# Mutating a minibinder against quinol monooxygenase

The target is quinol monooxygenase from Nannocystis.

Target sequence: MAIRQVITFRVQRGAAQAFIDGFGPIIDKVRGEDGCEQYELFVGHSDPDLLVMLERWRDVAAMQGALAKHYKGPDDPSVAFFRLVEGPPTRERYEV

Starting binder sequence: MTEYEEQDALNAEIAALARKLYEDDPKKANIVIEYVLFTVTDNKKLREIIAELKKRIAEKEAAQ

Folding the sequences together gives this model.
């Protein structure tokens, strides 16, 4: 069962490029995983602090496996960019 | 559907627990909250994380 996931969120004012730079290496690695059809980050056209993460996966197992491989834990420096997120993100998941 | 509604509630609880555990370090709380939201998609694992956060809060309070 294919999965689409959309995460909409804001970052601290002026922090979008720092967030993108921090997240980019993980995005590049995850995009290369078997069963990952889309894993992309977008900046709002009219709002530079509004970001959207768009994901598409062959199935839940592929998603879980890819994320587990490339995310090293909340204490790892590679995810320090998450400190820049401001306010609660929304996450919606669809079966396609 | 119910699974997705439960997932939102579990993430909200994790956010509250992380902020309590790391009340002196709001940037750390934010990293934990967002890490889980972005990377954990299994409600069973979310419940395990909640149990672990509660355990750490109890340990911190006992050490005071």
């Amino acid at each position: 069962m294919a999965i689409r996931q959309v995460i909409t969120f804001r970052v601290q004012r002026g922090a979008a490029q720092a967030f993108i730079d921090g997240f980019g290496p993980i995005i590049d690695k995850v995009r290369g995983e078997d069963g990952c059809e889309q894993y992309e980050l977008f900046v709002g056209h009219s709002d530079p602090d509004l970001l959207v993460m768009l994901e598409r996966w062959r199935d839940v197992a592929a998603m879980q496996g890819a994320l587990a491989k490339h995310y090293k834990g909340p204490d790892d420096p590679s995810v320090a960019f998450f400190r820049l997120v401001e306010g609660p993100p929304t996450r919606e998941r669809y079966e396609v | 559907m119910t699974e997705y509604e439960e997932q939102d509630a579990l993430n909200a609880e994790i956010a509250a627990l992380a902020r309590k555990l790391y009340e002196d370090d709001p940037k750390k709380a934010n990293i934990v909250i967002e890490y889980v939201l972005f990377t954990v998609t299994d409600n069973k694992k979310l419940r395990e994380i909640i149990a672990e956060l509660k355990k750490r809060i109890a340990e911190k309070e006992a050490a005071q």

All structures and changes in binding described here are computed predictions, not measurements.

## Phe38→Met and Thr41→Pro

The binder's Phe38 rests against the target's Ile7, Phe9, Phe23 and Phe82, while its loop residue Thr41 touches target Met63 and hydrogen-bonds through its backbone to Arg93. True or false: Phe38→Met with Thr41→Pro is predicted to favor binding?

False; the pair is predicted to disfavor it. Met38 keeps the same neighbors and adds target Tyr71, but Pro41 loses the bond to Arg93. Either the missing ring or the missing bond could be responsible.

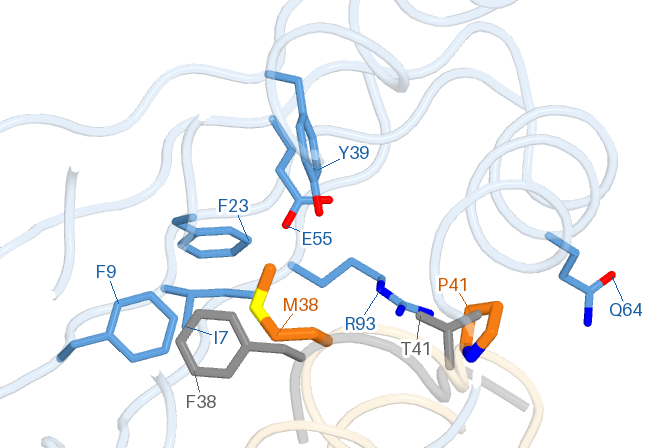
Phe38→Met and Thr41→Pro, with old side chains in gray, new ones in orange and target residues, including Phe9, Phe23 and Arg93, in blue. Dashes in these pictures mark polar contacts in a single prediction; a bond that most other predictions lack is treated as absent in the text.

## Lys27→Asp

Lys27, in the binder's second helix, only grazes the target's Arg83. Will the modelled binding be less tight after Lys27→Asp?

No, it is predicted to be far tighter, and this variant becomes the parent sequence. Asp27 settles against Arg83. No salt bridge appears, but replacing a positive charge with a negative one beside an arginine probably turns repulsion into attraction.

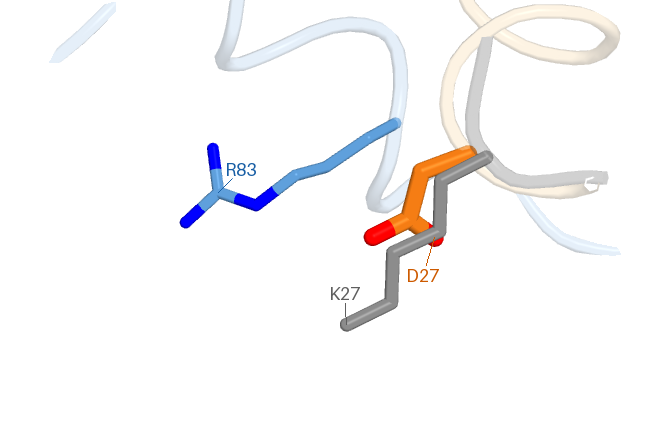
Lys27→Asp beside the target's Arg83.

## Asp8→Asn and Val32→Lys

The binder's Asp8 has no lasting contact with the target, and its Val32 just brushes target Pro74. Do Asp8→Asn and Val32→Lys weaken or strengthen the predicted grip?

They weaken it. Lys32 leans on Pro74, but the salt bridge from binder Lys28 to target Asp75 disappears. Both mutations also make the binder more positive, which may suit this arginine-bearing surface poorly.

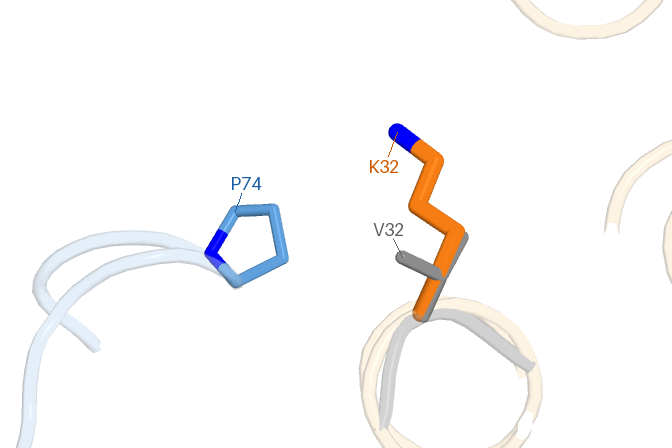
Val32→Lys beside the target's Pro74.

## Tyr35→Phe

The binder's Tyr35 lies against the target's Tyr71, Gly73, Pro74, Val79 and Phe82, hydrogen-bonding to the backbone of Tyr71 and Gly73. True or false: Tyr35→Phe should favor binding over the parent sequence?

False; predicted binding is about the same, and tyrosine stays. Phe35 loses the hydrogen bonds but keeps the packing, suggesting that the hydroxyl adds little.

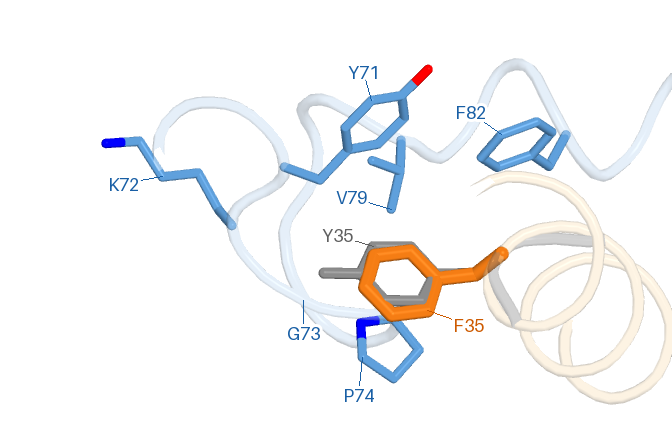
Tyr35→Phe with the target's Tyr71, Gly73, Pro74 and Phe82.

## Tyr35→Val and Phe38→Tyr

The binder's Tyr35 covers the target loop around Pro74, and its Phe38 occupies the hydrophobic pocket around target Phe9. Is the target expected to be held less tightly after Tyr35→Val with Phe38→Tyr?

Yes, far less tightly. The binder cannot be placed reliably, so there are no contacts to interpret. Valine may cover too little of the loop, or the new hydroxyl may be costly to bury.

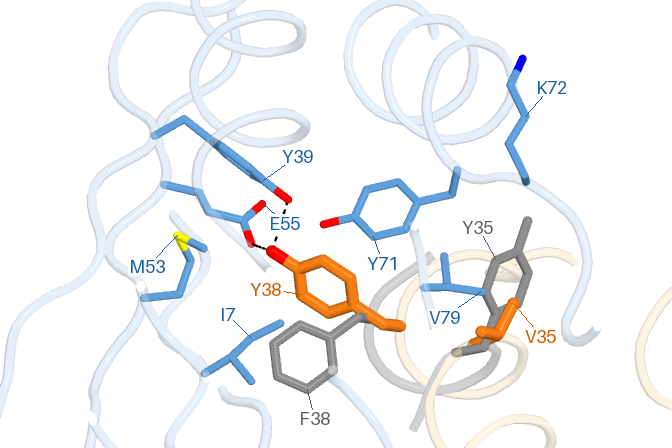
Tyr35→Val and Phe38→Tyr with the target's Ile7, Glu55, Tyr71 and Val79.

## Phe38→Met

The ring of binder Phe38 meets the target's Ile7, Phe9, Phe23 and Phe82. Does Phe38→Met on its own loosen or tighten the modelled hold?

It loosens it. Met38 reaches target Tyr71 but gives up Phe23, and the binder's Asn30 and Tyr35 lose contacts with target Phe82. A flexible chain probably fills this aromatic pocket less well than a rigid ring.

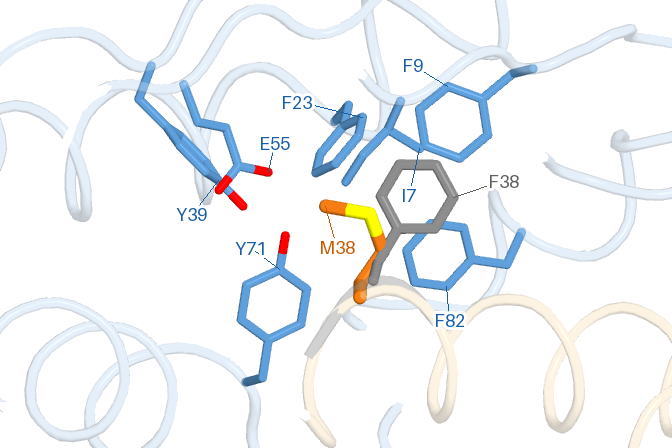
Phe38→Met among the target's Ile7, Phe9, Phe23, Tyr71 and Phe82.

## Gln7→Arg

Gln7, in the binder's first helix, hydrogen-bonds to the target's Arg91. True or false: Gln7→Arg improves computed binding?

False; it is essentially unaffected, and the parent sequence stands. Arg7 lies along Arg91 and bonds to its backbone, but also brings like charges together. These effects may cancel.

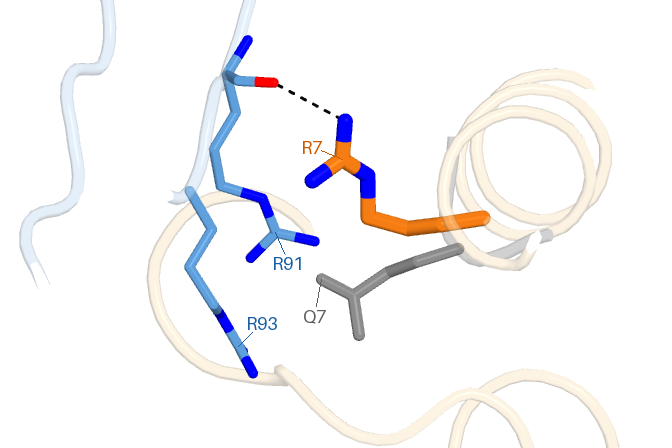
Gln7→Arg near the target's Arg91 and Arg93.

## Asn30→Trp

The binder's Asn30 hydrogen-bonds to the backbone of the target's Phe82, Arg83 and Val85, where a helix gives way to a loop. Will predicted binding be looser after Asn30→Trp?

Yes, much looser. Trp30 touches target Gly87 and makes none of those bonds. A small amide can both donate and accept hydrogen bonds at a helix end, a role the bulky indole apparently cannot fill.

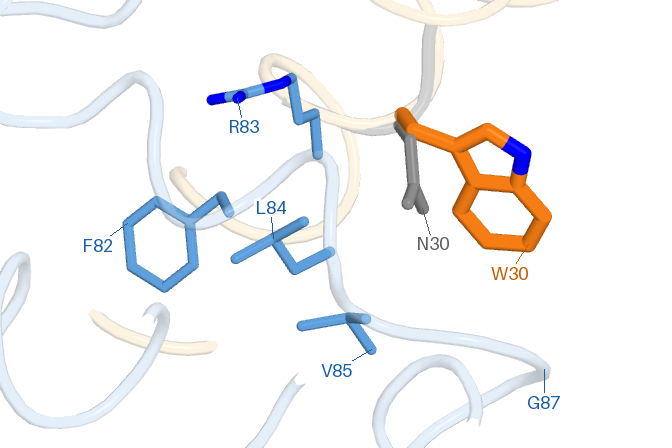
Asn30→Trp with the target's Phe82, Arg83, Val85 and Gly87.

## Ile31→Leu

The binder's Ile31 nestles among the target's Pro74, Ala80, Phe82 and Arg83. Is Ile31→Leu expected to weaken or strengthen the grip?

It is expected to weaken it. Leu31 retains only Phe82 and Arg83, and the binder's nearby Asp27 and Asn30 also lose contacts. Since leucine and isoleucine are the same size, the position of the branch seems to matter.

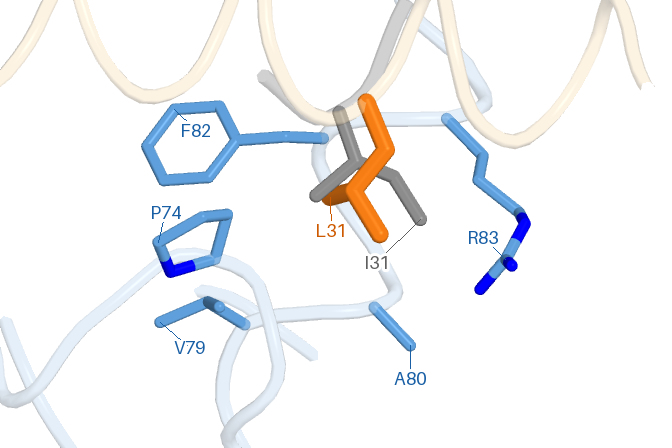
Ile31→Leu among the target's Pro74, Ala80, Phe82 and Arg83.

## Asn11→Glu and Leu37→Phe

The binder's Asn11 scarcely reaches the target's Arg91, while its Leu37 touches target Ile7 and Pro89 and makes a backbone hydrogen bond to Arg91. True or false: Asn11→Glu with Leu37→Phe is predicted to favor binding?

True, and both mutations enter the parent sequence. Glu11 forms a salt bridge with Arg91, as does binder Asp8. Phe37 keeps the backbone bond and spreads over target Pro89, Thr90 and Arg91. Charge pairing and broader packing may both help, but their shares cannot be separated here.

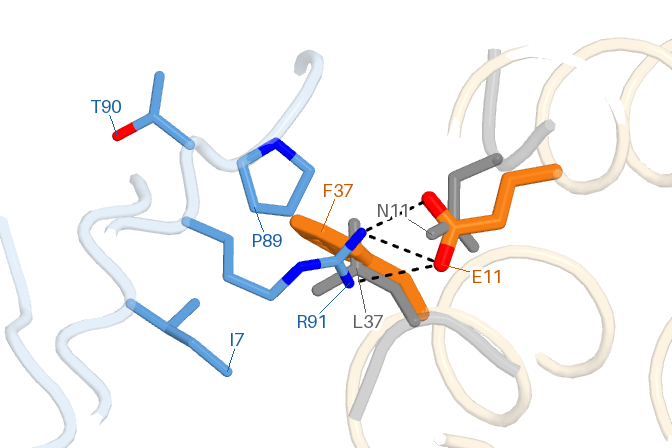
Asn11→Glu and Leu37→Phe with the target's Ile7, Pro89, Thr90 and Arg91.

## Thr39→Gly

Thr39, near the end of the binder's second helix, touches the target's Tyr71 and Phe82. Will the modelled complex be less tight after Thr39→Gly?

No, it is predicted to be tighter, and Gly39 is carried forward. Glycine itself hardly meets the target, but binder Phe38 gains contact with target Phe23 and Tyr71, and binder Ile31 with target Val79. Removing the side chain may let the neighboring ring seat better, outweighing the hydrogen bonds that binder Tyr35 loses.

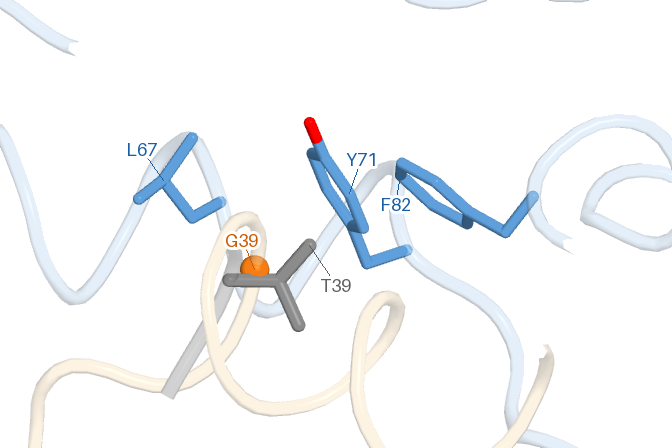
Thr39→Gly near the target's Leu67, Tyr71 and Phe82.

## Tyr35→Ile and Phe38→Asp

The binder's Tyr35 and Phe38 now both touch the target's Tyr71 and Phe82, along with their other loop and pocket neighbors. Do Tyr35→Ile and Phe38→Asp weaken or strengthen the predicted hold?

They weaken it greatly, and no trustworthy bound arrangement emerges. Burying a carboxylate among hydrophobic residues is a likely penalty, though isoleucine may contribute too.

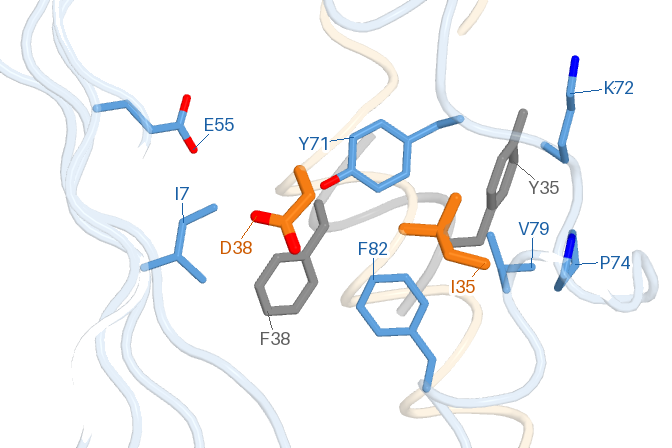
Tyr35→Ile and Phe38→Asp with the target's Ile7, Tyr71, Pro74 and Phe82.

## Glu34→Phe and Phe38→Met

The binder's Glu34 lies on the target's Phe82, Val85 and Pro89, a helical turn from where Phe38 enters the pocket. True or false: Glu34→Phe with Phe38→Met raises the computed affinity?

False; it stays about level, and neither mutation is kept. Phe34 adds a contact with target Phe9, which Met38 gives up while reaching target Met53. Because Phe38→Met alone is unfavorable in an earlier parent sequence, the new ring may be compensating, although the binder has also changed elsewhere.

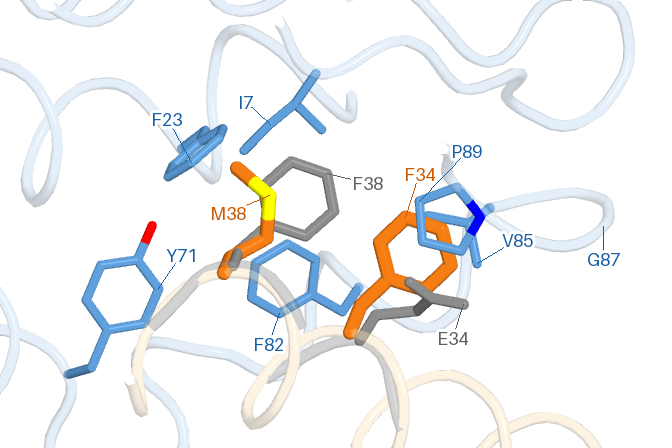
Glu34→Phe and Phe38→Met with the target's Phe23, Phe82, Val85 and Pro89.

## Tyr4→Val and Phe38→Asp

The binder's Tyr4 leans on the target's Arg93, and its Phe38 meets target Ile7, Phe9, Phe23, Tyr71 and Phe82. Is the target predicted to be bound less tightly after Tyr4→Val with Phe38→Asp?

Yes, by a wide margin. Val4 only skims Arg93, Asp38 loses Ile7 and Phe23, and binder Asn30 loses its bonds to target Phe82 and Arg83. A charge in the pocket is again the likely problem, but it is not tested alone.

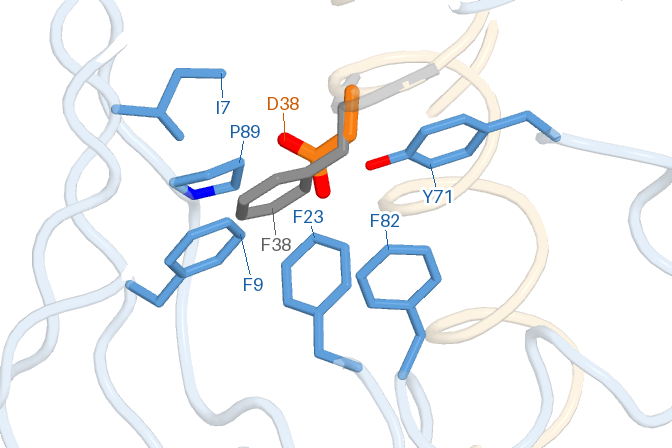
Phe38→Asp among the target's Ile7, Phe9, Phe23, Tyr71 and Phe82.

## Phe38→Ile

The binder's Phe38 is surrounded by the target's Ile7 and the rings of Phe9, Phe23, Tyr71 and Phe82. Does Phe38→Ile loosen or tighten the modelled grip?

It loosens it sharply. Ile38 keeps most of these neighbors but misses Phe23. Being hydrophobic is apparently not enough, as the shorter, branched side chain lacks the ring's reach and flat face.

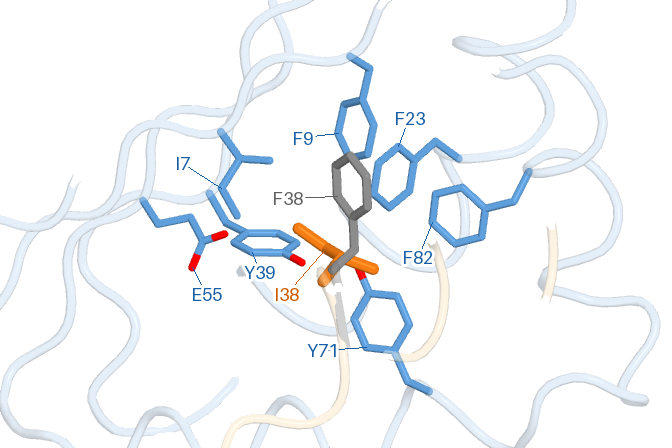
Phe38→Ile among the target's Ile7, Phe9, Phe23, Tyr71 and Phe82.

## Phe37→Met

The binder's Phe37 contacts the target's Ile7, Pro89 and Arg91, with a backbone hydrogen bond to Arg91. True or false: Phe37→Met is expected to favor binding?

False; predicted binding hardly moves, and Phe37 remains. Met37 loses Ile7 but preserves the rest, so this position does not seem to require an aromatic ring.

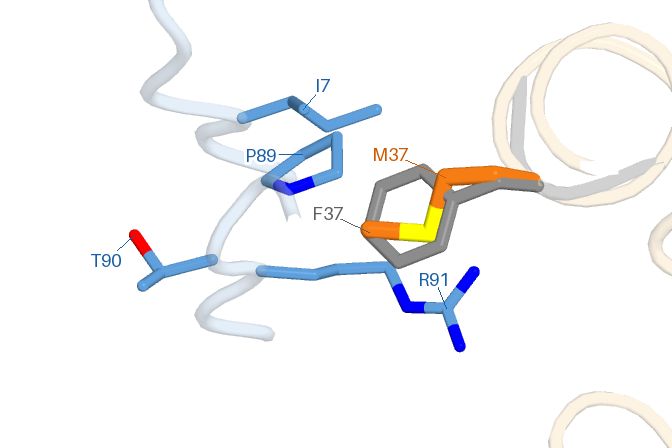
Phe37→Met beside the target's Ile7, Pro89, Thr90 and Arg91.

## Gln7→Glu

In the current parent sequence, Gln7 hydrogen-bonds to the target's Arg93. Will computed binding be less tight after Gln7→Glu?

No, about equally tight, so the mutation is not adopted. Glu7 forms a salt bridge with Arg93 while binder Asp8 loses its own, probably an even trade.

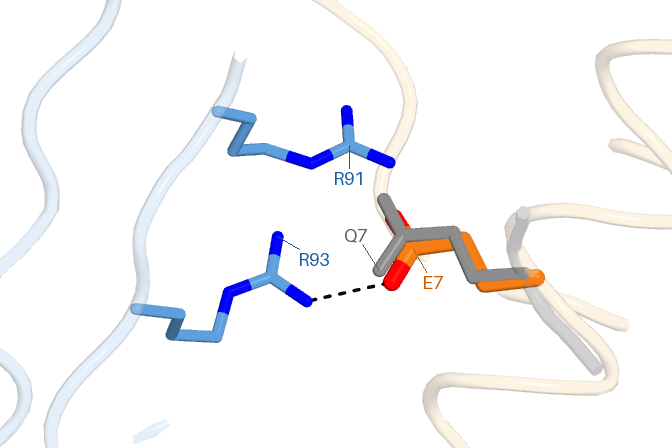
Gln7→Glu near the target's Arg91 and Arg93.

## Tyr35→Asn and Arg56→Ala

The binder's Tyr35 lies along the target loop around Gly73 and Pro74, and Arg56, in its third helix, forms a salt bridge with target Asp75. Do Tyr35→Asn and Arg56→Ala weaken or strengthen the predicted grip?

Neither; it is essentially unchanged, and the parent sequence is retained. Ala56 makes no lasting contact. Asn35 still touches target Tyr71, Val79 and Phe82, and its new hydrogen bond to the backbone of target Lys72 may offset the losses.

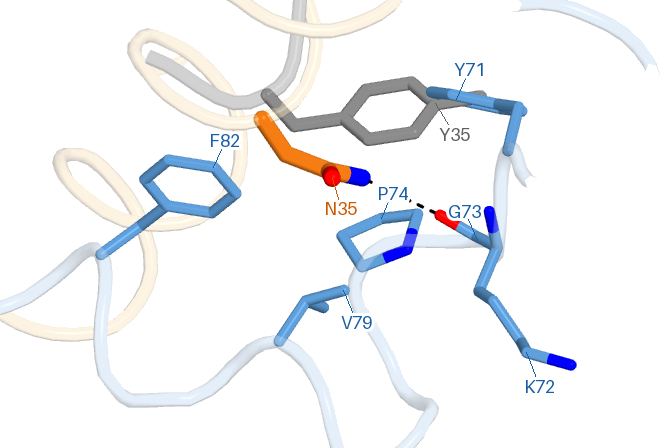
Tyr35→Asn with the target's Tyr71, Lys72, Val79 and Phe82.

## Phe38→Met and Gly39→Leu

The binder's Phe38 fills the pocket beside target Phe23, while its Gly39 lightly brushes target Leu67 and Tyr71. True or false: Phe38→Met with Gly39→Leu improves modelled binding?

False; the pair is predicted to disfavor binding strongly. Leu39 reaches target Phe23 and Ile26, Met38 loses target Tyr71, and the binder's Asp8, Lys28 and Asn30 all lose polar contacts. Bulk at position 39 may shift the binder, compounding the loss of the ring.

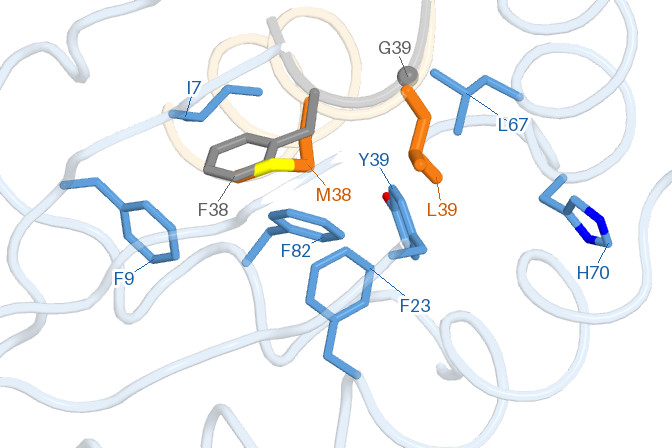
Phe38→Met and Gly39→Leu with the target's Phe9, Phe23, Leu67 and Phe82.

## Lys27→Asp, Asn11→Glu, Leu37→Phe and Thr39→Gly together

The best design carries these four mutations and is predicted to bind far better than the starting binder, with a confidently modelled interface.

Final binder sequence: MTEYEEQDALEAEIAALARKLYEDDPDKANIVIEYVFFGVTDNKKLREIIAELKKRIAEKEAAQ

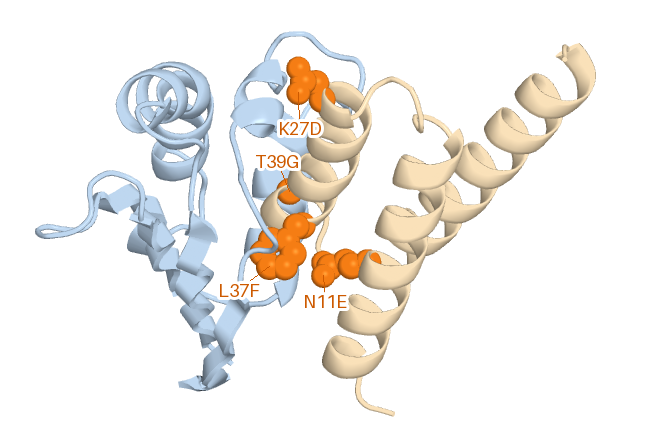
The whole final complex, with the target in pale blue, the binder in pale orange and side chains that differ from the start as orange spheres.

The predictions favor an interface carried by the binder's second helix. It works best with phenylalanine at 38 in the target's aromatic pocket, asparagine at 30 bonding to the target backbone, and isoleucine at 31 against target Ala80 and Arg83. Glycine at 39 appears to leave room for the Phe38 ring. Binder position 37 accepts phenylalanine or methionine, and position 35 accepts tyrosine, phenylalanine or, at least alongside Arg56→Ala, asparagine.

Around this core, the predictions favor acidic binder residues facing the target's arginines: Asp27 by Arg83, and Asp8 and Glu11 by Arg91, though a further acid at 7 adds nothing evident. They argue against a bulky ring at 30, leucine at 31 and isoleucine or methionine alone at 38. On the less direct evidence of paired mutations, they also disfavor a charge in the pocket, a large side chain at 39 and a shift toward positive charge at positions 8 and 32.